Mutations in a nanobody modeled against a Flammeovirga STAS/SEC14 domain protein

The nanobody covered a surface formed by several strands, their adjoining loops and the start of a helix on a STAS/SEC14 domain-containing protein from Flammeovirga. This surface mixed exposed hydrophobic side chains with small polar and acidic ones. All structures and effects on binding described here were computed, and none has been tested by experiment.

Target sequence: MNKIYTCNAAVIDVTDFPIVTMTCLSENPTHQDIIEFKALKEKVFDKFDTPFVVIDDSSNIKWISSSARAEYGRLLNEHDKRYQNLLRAYFIVAPNKLMKVILNTMNKIFKREIRQYVYDDIDMARSFAELDSEVIKSISNVS

Starting nanobody sequence: DVQLVESGGGLVQPGGSLRLSCAASESISRFNFMAWYRQGPGEQRELVAVILSNGRTAYADSVKGRFTISRDNAKNMVYLLMSNLRPEDTAVYYCNRDSRGPWGQGTQVTVSS

Co-folded model of the target and the binder:
Amino acid sequence: MNKIYTCNAAVIDVTDFPIVTMTCLSENPTHQDIIEFKALKEKVFDKFDTPFVVIDDSSNIKWISSSARAEYGRLLNEHDKRYQNLLRAYFIVAPNKLMKVILNTMNKIFKREIRQYVYDDIDMARSFAELDSEVIKSISNVS
Amino acid sequence: DVQLVESGGGLVQPGGSLRLSCAASESISRFNFMAWYRQGPGEQRELVAVILSNGRTAYADSVKGRFTISRDNAKNMVYLLMSNLRPEDTAVYYCNRDSRGPWGQGTQVTVSS
């Protein structure tokens, strides 16, 4: 079975489900990159039927244009509603100030239906995602 | 500021093999991924293969089963082993850690009968 999916600017790795890791491959994702990423994310995430968590590694990003930010905001708003019943939280790696400002601005603009936690490094994000995933596995196995 | 130099391209017949090399000026172990891209005549640049820092790999559908990305952190090298080459694989191949560049000179692969 294919466990790692890619488009031009992103990788989605489901090998460690219920921990799903997304990696941005661009320092400056374009509007078109966001459109392609949205399609890939939907292709992968729509197949899930049990609770999961996401590590979102945005550490490669140095800048996002206003049009790409707008598209990403639309993606987040749509996907929060689409996945809120199964996606428990995003664990976001955003070590640079720009990404933290962008995320804070988006959180002021629209209500986030899915919890987000922001970290400076992948190891912290992974540690907390692993803790949350153990709760998921414990609940799933009891049923 | 990392410099990446691609090499190993050439002219091959359909069904042939090549190994591309990418030499990095800095330690590649500090990047969360390395990747190969290609651009054919009149085409947009596309992702071919990616290797993540944990060693996991992913490939474009057009090359799955034929290409293998690997790396040697001690030598600061990334490789692309290409097998069963087809005319459609004709392109300039680039390695990078950013899907938007900057791009080096790349290495030309030409597959012709």

Residues were numbered sequentially along each chain, without an antibody numbering scheme. Every mutation was made in the binder, and each variant was built on and compared with the template, meaning the best design up to that point.

R100N, in CDR3, raised the predicted affinity. The binder's Arg100 had lain against target Asn28 and Thr30 and hydrogen-bonded to the Asn28 backbone. Asn100 kept that backbone bond and, in place of the packing, formed hydrogen bonds with target Ser26 and Asp33, while binder Ser99 settled against target Leu25. A short amide, able both to donate and to accept hydrogen bonds, appeared to fit this polar site better than a long, flexible cation. The variant became the template.

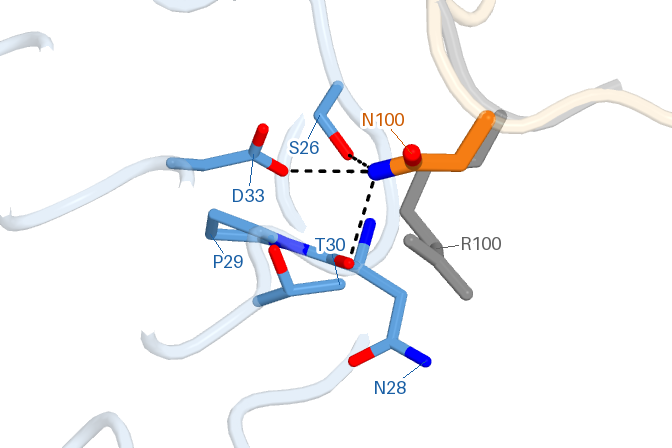
R100N near target Ser26, Asn28, Thr30 and Asp33, with the old side chain in gray, the new one in orange and target residues in blue. Dashes in these pictures mark polar contacts in a single prediction; the discussion ignores those that don't recur across predictions.

With N100G, predicted affinity was much lower, and the complex could not be modeled reliably. Glycine has no side chain to maintain the bonds from Asn100 to target Ser26 and Asp33, and it may also have loosened CDR3. Asn100 was retained.

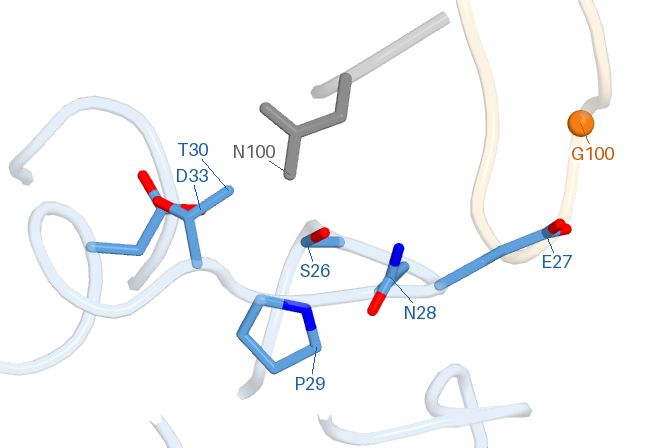
N100G laid onto the template's pose, near target Ser26, Asn28 and Asp33.

The CDR2 pair N54Q+R56Q lowered the predicted affinity sharply and left the binding position uncertain. Binder Asn54 had made no consistent contact, whereas Arg56 had formed salt bridges with target Asp13 and Asp16 and rested on Ile4 and Thr15. Neutral glutamine cannot form salt bridges, which made R56Q the likelier cause, although this variant did not separate the two mutations. Neither was kept.

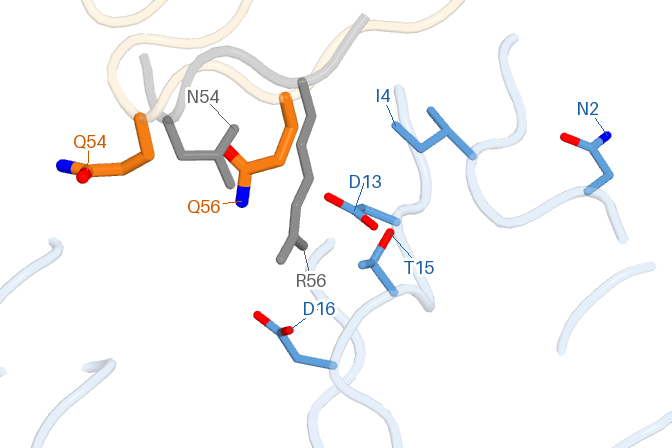
N54Q+R56Q, with target Ile4, Asp13, Thr15 and Asp16.

R56L alone also gave a far lower predicted affinity, with no dependable model of the complex. Leucine could in principle have packed against target Ile4, but it offered nothing to Asp13 and Asp16. The result suggested that this site needed the charge and reach of arginine, and Arg56 stayed.

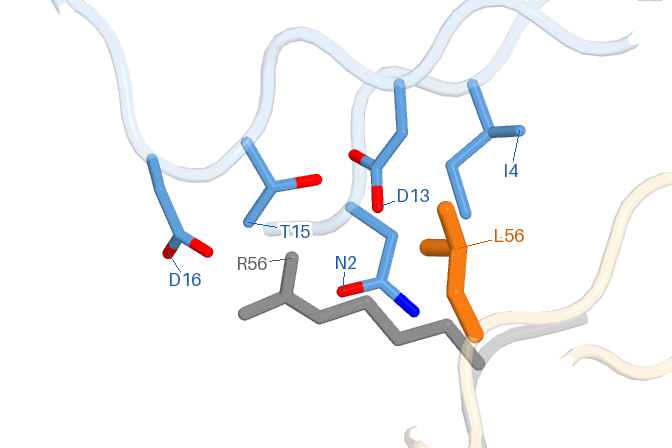
R56L superimposed on the template's pose, beside target Ile4, Asp13, Thr15 and Asp16.

Predicted affinity fell steeply with S99F in CDR3. Binder Ser99 had touched target Leu25 and shared a main-chain hydrogen bond with it, an arrangement that holds the two chains close together. No clear binding mode emerged for the variant. A phenyl ring may have been too bulky for that spacing, and it could not hydrogen-bond with nearby target Asn8 or Ser26. The template was unchanged.

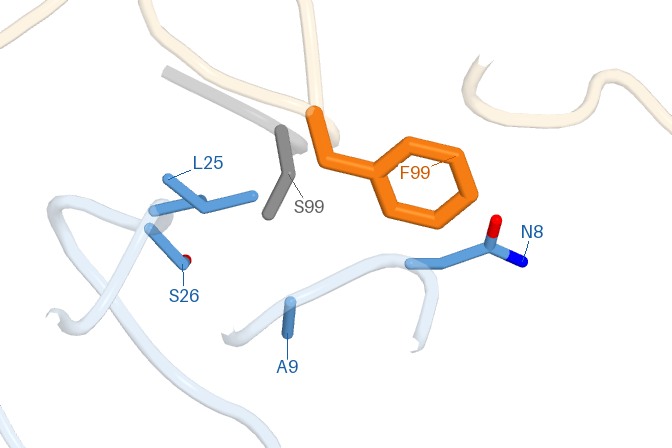
S99F with target Asn8, Ala9, Leu25 and Ser26.

N32E, in CDR1, was much lower in predicted affinity and could not be placed on the target with certainty. Binder Asn32 had hydrogen-bonded to target Asp57. Glutamate probably replaced a donor with a longer, negatively charged group that the aspartate would repel. The mutation was discarded.

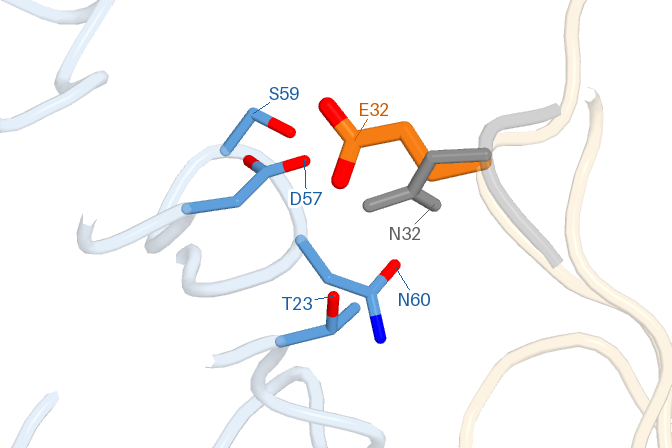
N32E overlaid on the template's pose, near target Thr23, Asp57, Ser59 and Asn60.

D98N, in CDR3, produced a much higher predicted affinity. Binder Asp98 had packed against target Glu27 and hydrogen-bonded to its backbone, but in doing so had brought two negative charges together. Asn98 preserved those contacts and added a hydrogen bond to the Glu27 side chain. Nearby, binder Asn100 gained packing against target Asn28 and lost its bond to Asp33. Because aspartate and asparagine are almost identical in shape, the gain most plausibly came from replacing a repelled charge with a neutral donor. This variant, carrying D98N+R100N, became the template.

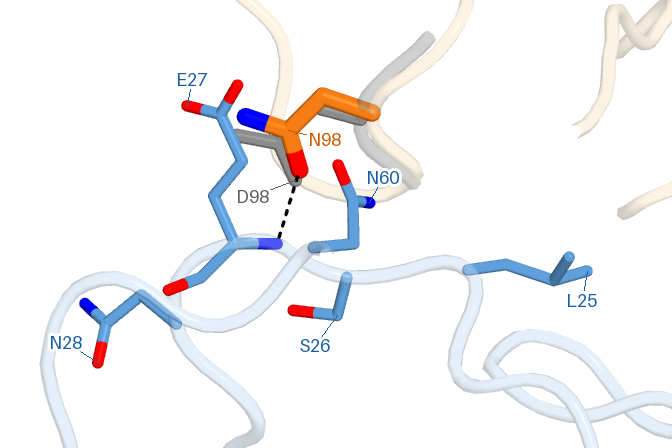
D98N beside target Glu27, with Leu25, Ser26, Asn28 and Asn60 also drawn.

For N98Y, the predicted affinity was far lower, and the modeled placement was unreliable. Tyrosine is also neutral, so avoiding a negative charge was evidently not sufficient. Its large ring probably could not reproduce the close fit of Asn98 against the backbone and side chain of target Glu27. Asn98 remained.

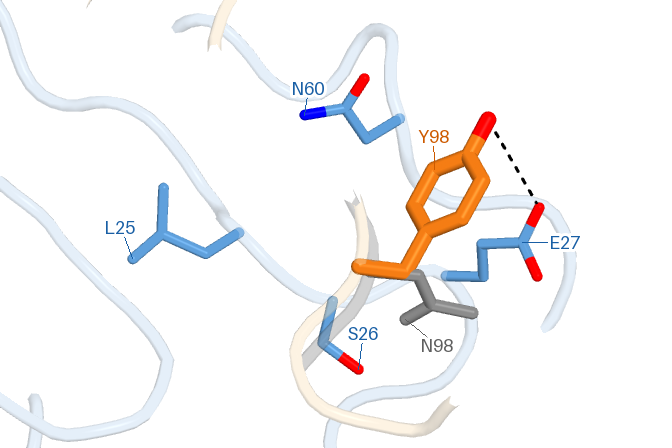
N98Y among target Leu25, Ser26, Glu27 and Asn60.

N100H lowered the predicted affinity. In the template, binder Asn100 had hydrogen-bonded to target Ser26 and to the backbone of Glu27 and Asn28. His100 lost these bonds, instead lying against Asn28, Thr30 and Asp33 and hydrogen-bonding to Asp33. Like the original arginine, it packed on Thr30 and missed Ser26, which suggested that close hydrogen bonding to this loop was worth more than extra surface contact. It was not adopted.

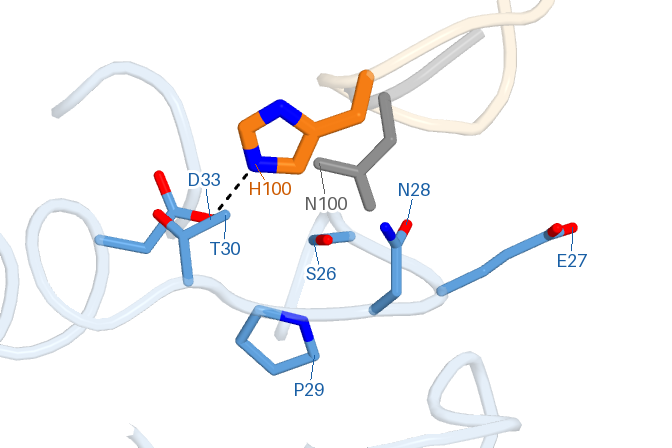
N100H with the target segment from Ser26 to Thr30 and with Asp33.

A large drop in predicted affinity followed F33D in CDR1, and no well-defined complex was obtained. Binder Phe33 had rested on target Leu25. Aspartate removed the aromatic surface and would have put a charge next to a hydrophobic side chain, either of which could account for the loss. Phe33 was kept.

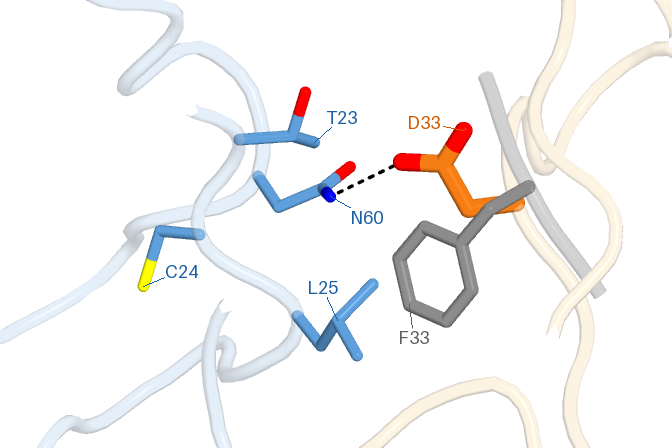
F33D near target Thr23, Cys24, Leu25 and Asn60.

L52G, in CDR2, left the predicted affinity much lower and the binding mode unresolved. Binder Leu52 had only grazed target Val11 and Asp13, so its contacts did not explain an effect of this size. The leucine may have supported the shape of CDR2, which glycine would make more flexible. The mutation was not carried forward.

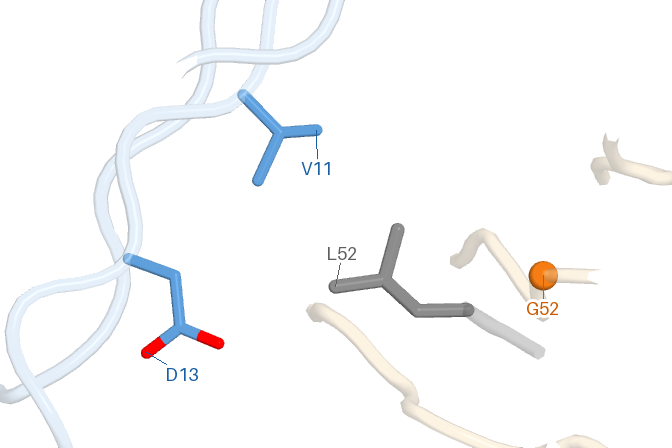
L52G with target Val11 and Asp13.

Predicted affinity was higher with Y59Q+S99N. At binder position 59 in CDR2, tyrosine and glutamine alike made only marginal contact with target Thr6. In CDR3, Asn99 kept the main-chain bond to target Leu25, although it no longer packed on that residue. It now packed against Asn8 and Ser26 and hydrogen-bonded to the Asn8 backbone, Ser26 and Asp33. Elsewhere, binder Asn32 gained a bond to target Ser59, binder Phe33 reached target Asn60, and binder Asn100 recovered its bond to Asp33 while losing its packing on Asn28. The contacts pointed to S99N, whose amide linked separate segments of the target, but neither mutation was tested alone. Both entered the template.

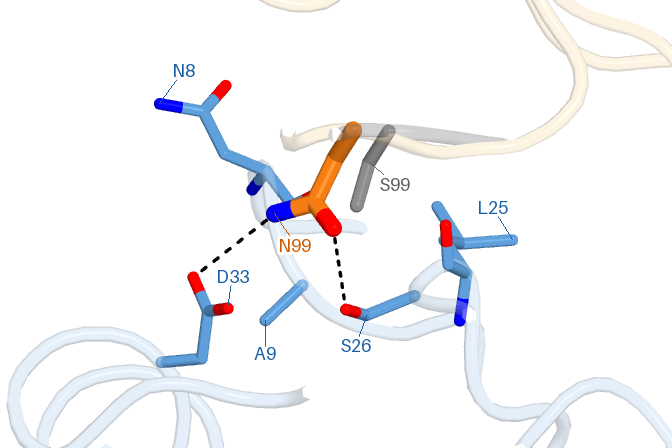
S99N from the Y59Q+S99N variant, with target Asn8, Leu25, Ser26 and Asp33.

N99G reduced the predicted affinity greatly. The hydrogen bonds and packing of Asn99 disappeared, and Gly99 only brushed target Leu25. The losses extended across the interface: binder Asn32 lost its bond to target Asp57, binder Val50 its packing on target Val11, and binder Arg97 its backbone bond to target Asn60. Position 99 therefore seemed to help seat the whole nanobody, and the asparagine was retained.

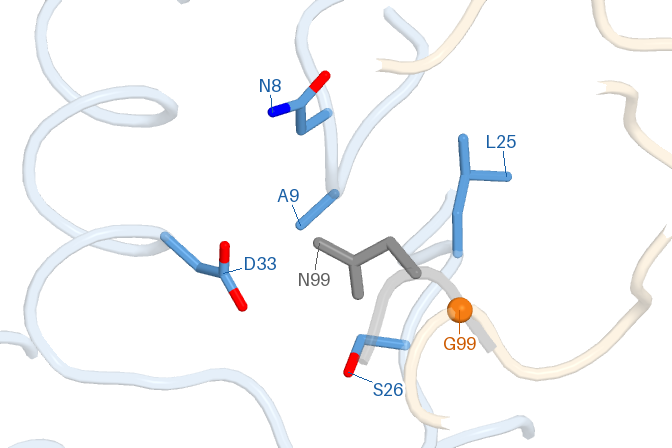
N99G near target Asn8, Leu25, Ser26 and Asp33.

The combination T57M+R97L had a far lower predicted affinity. Binder position 57, in CDR2, made little contact with target Ile4 before or after. In CDR3, Arg97 had formed a salt bridge with target Glu27 and hydrogen bonds with Asn60, though it sat near the like charge of Lys62. Leu97 made no persistent contact. Binder Asn98 also lost its packing and backbone bond at Glu27, and binder Phe33 withdrew from target Asn60. The visible damage centered on position 97, but a contribution from T57M could not be excluded. Both were dropped.

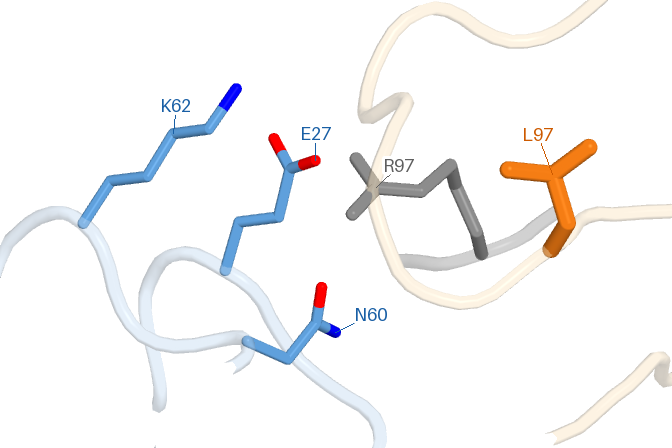
R97L from the T57M+R97L variant, with target Glu27, Asn60 and Lys62.

With N99D, predicted affinity was much lower, and the model gave no trustworthy placement. Aspartate has the shape of asparagine but cannot donate the hydrogen bonds that Asn99 had offered to the target's Asn8 backbone and Asp33. Its charge was probably also repelled by Asp33. The template kept Asn99.

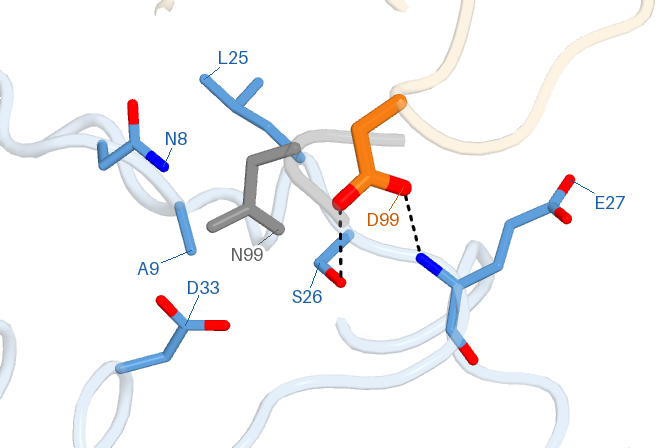
N99D among target Asn8, Leu25, Ser26, Glu27 and Asp33.

L52Y+A58V, both in CDR2, brought a steep decline in predicted affinity and an indeterminate complex. Binder Leu52 had lightly touched target Val11 and Thr23, and binder Ala58 had packed on target Ile4. Both replacements added bulk against the target's strands and may have crowded the interface, but their effects could not be separated. Neither was adopted.

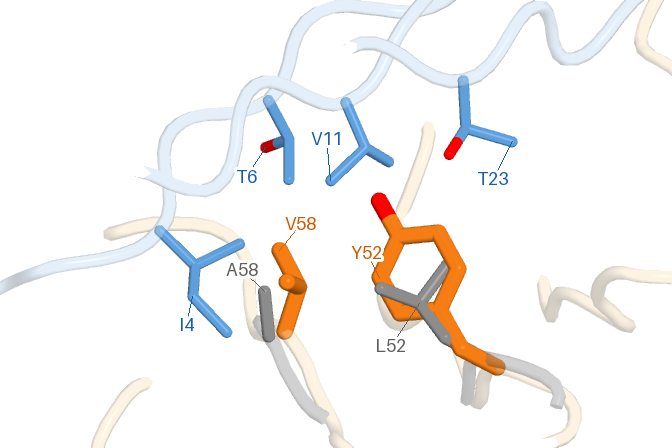
L52Y+A58V laid onto the template's pose, with target Ile4, Thr6, Val11 and Thr23.

R97Y left the predicted affinity about the same. Tyr97 gave up the arginine's salt bridge to target Glu27 and its bonds to Asn60, and only skimmed those residues and Leu25. Binder Leu52, Asn99 and Asn100 gained packing on target Val11, Leu25 and Ser26, respectively. Meanwhile, binder Asn32 and Asn100 lost their bonds to target Asp57 and Ser26, and binder Phe33 lost contact with target Asn60. The new packing, with relief of the repulsion from target Lys62, may have offset these losses. The salt bridge was thus dispensable in the model, which argued against blaming the T57M+R97L result on lost charge alone. The template kept Arg97.

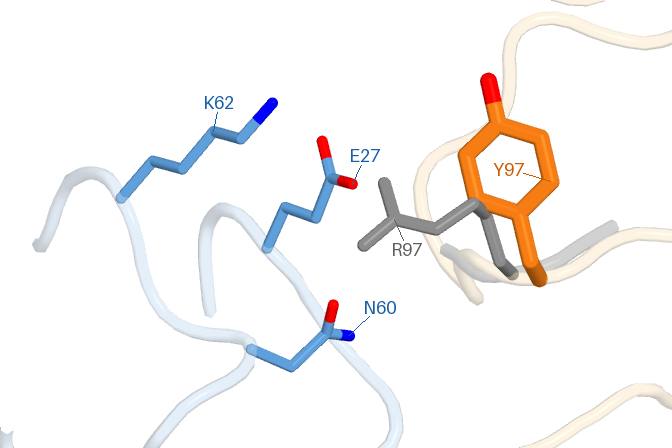
R97Y with target Glu27, Asn60 and Lys62.

The best design overall carried Y59Q+D98N+S99N+R100N. Its predicted affinity was much higher than that of the starting nanobody, and its interface was modeled with confidence.

Final nanobody sequence: DVQLVESGGGLVQPGGSLRLSCAASESISRFNFMAWYRQGPGEQRELVAVILSNGRTAQADSVKGRFTISRDNAKNMVYLLMSNLRPEDTAVYYCNRNNNGPWGQGTQVTVSS

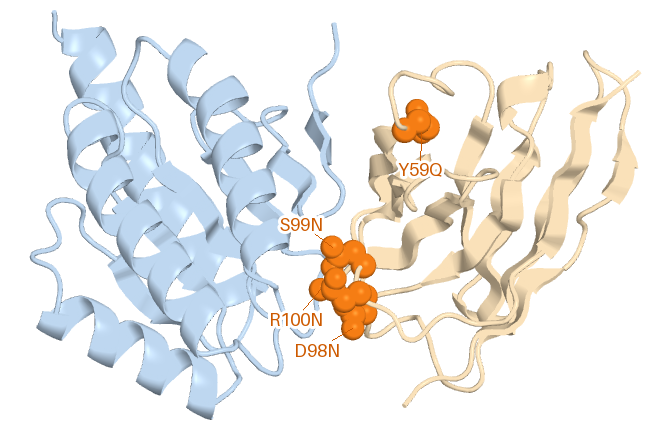
The final complex, with the target in pale blue, the binder in pale orange and the side chains that differ from the start as orange spheres.

Against this target, the predictions favored compact, neutral hydrogen-bonding side chains in CDR3. Asparagines at binder positions 98, 99 and 100 engaged the target loop from Leu25 to Asn28, together with Asn8 and Asp33. The models also favored a long cation at binder position 56 for target Asp13 and Asp16, a neutral donor at 32 for target Asp57, and a hydrophobic ring at 33 for target Leu25. Binder Leu52 was better retained despite its sparse contacts, while position 97 accepted either arginine or tyrosine. Framework Leu47 and CDR2 Val50 and Ala58 supplied packing on target Thr6, Val11 and Ile4, respectively, but were not varied individually. The predictions disfavored acidic side chains at binder positions 32, 33, 98 and 99, rings at 98, 99 and 100, and glycine at 52, 99 and 100.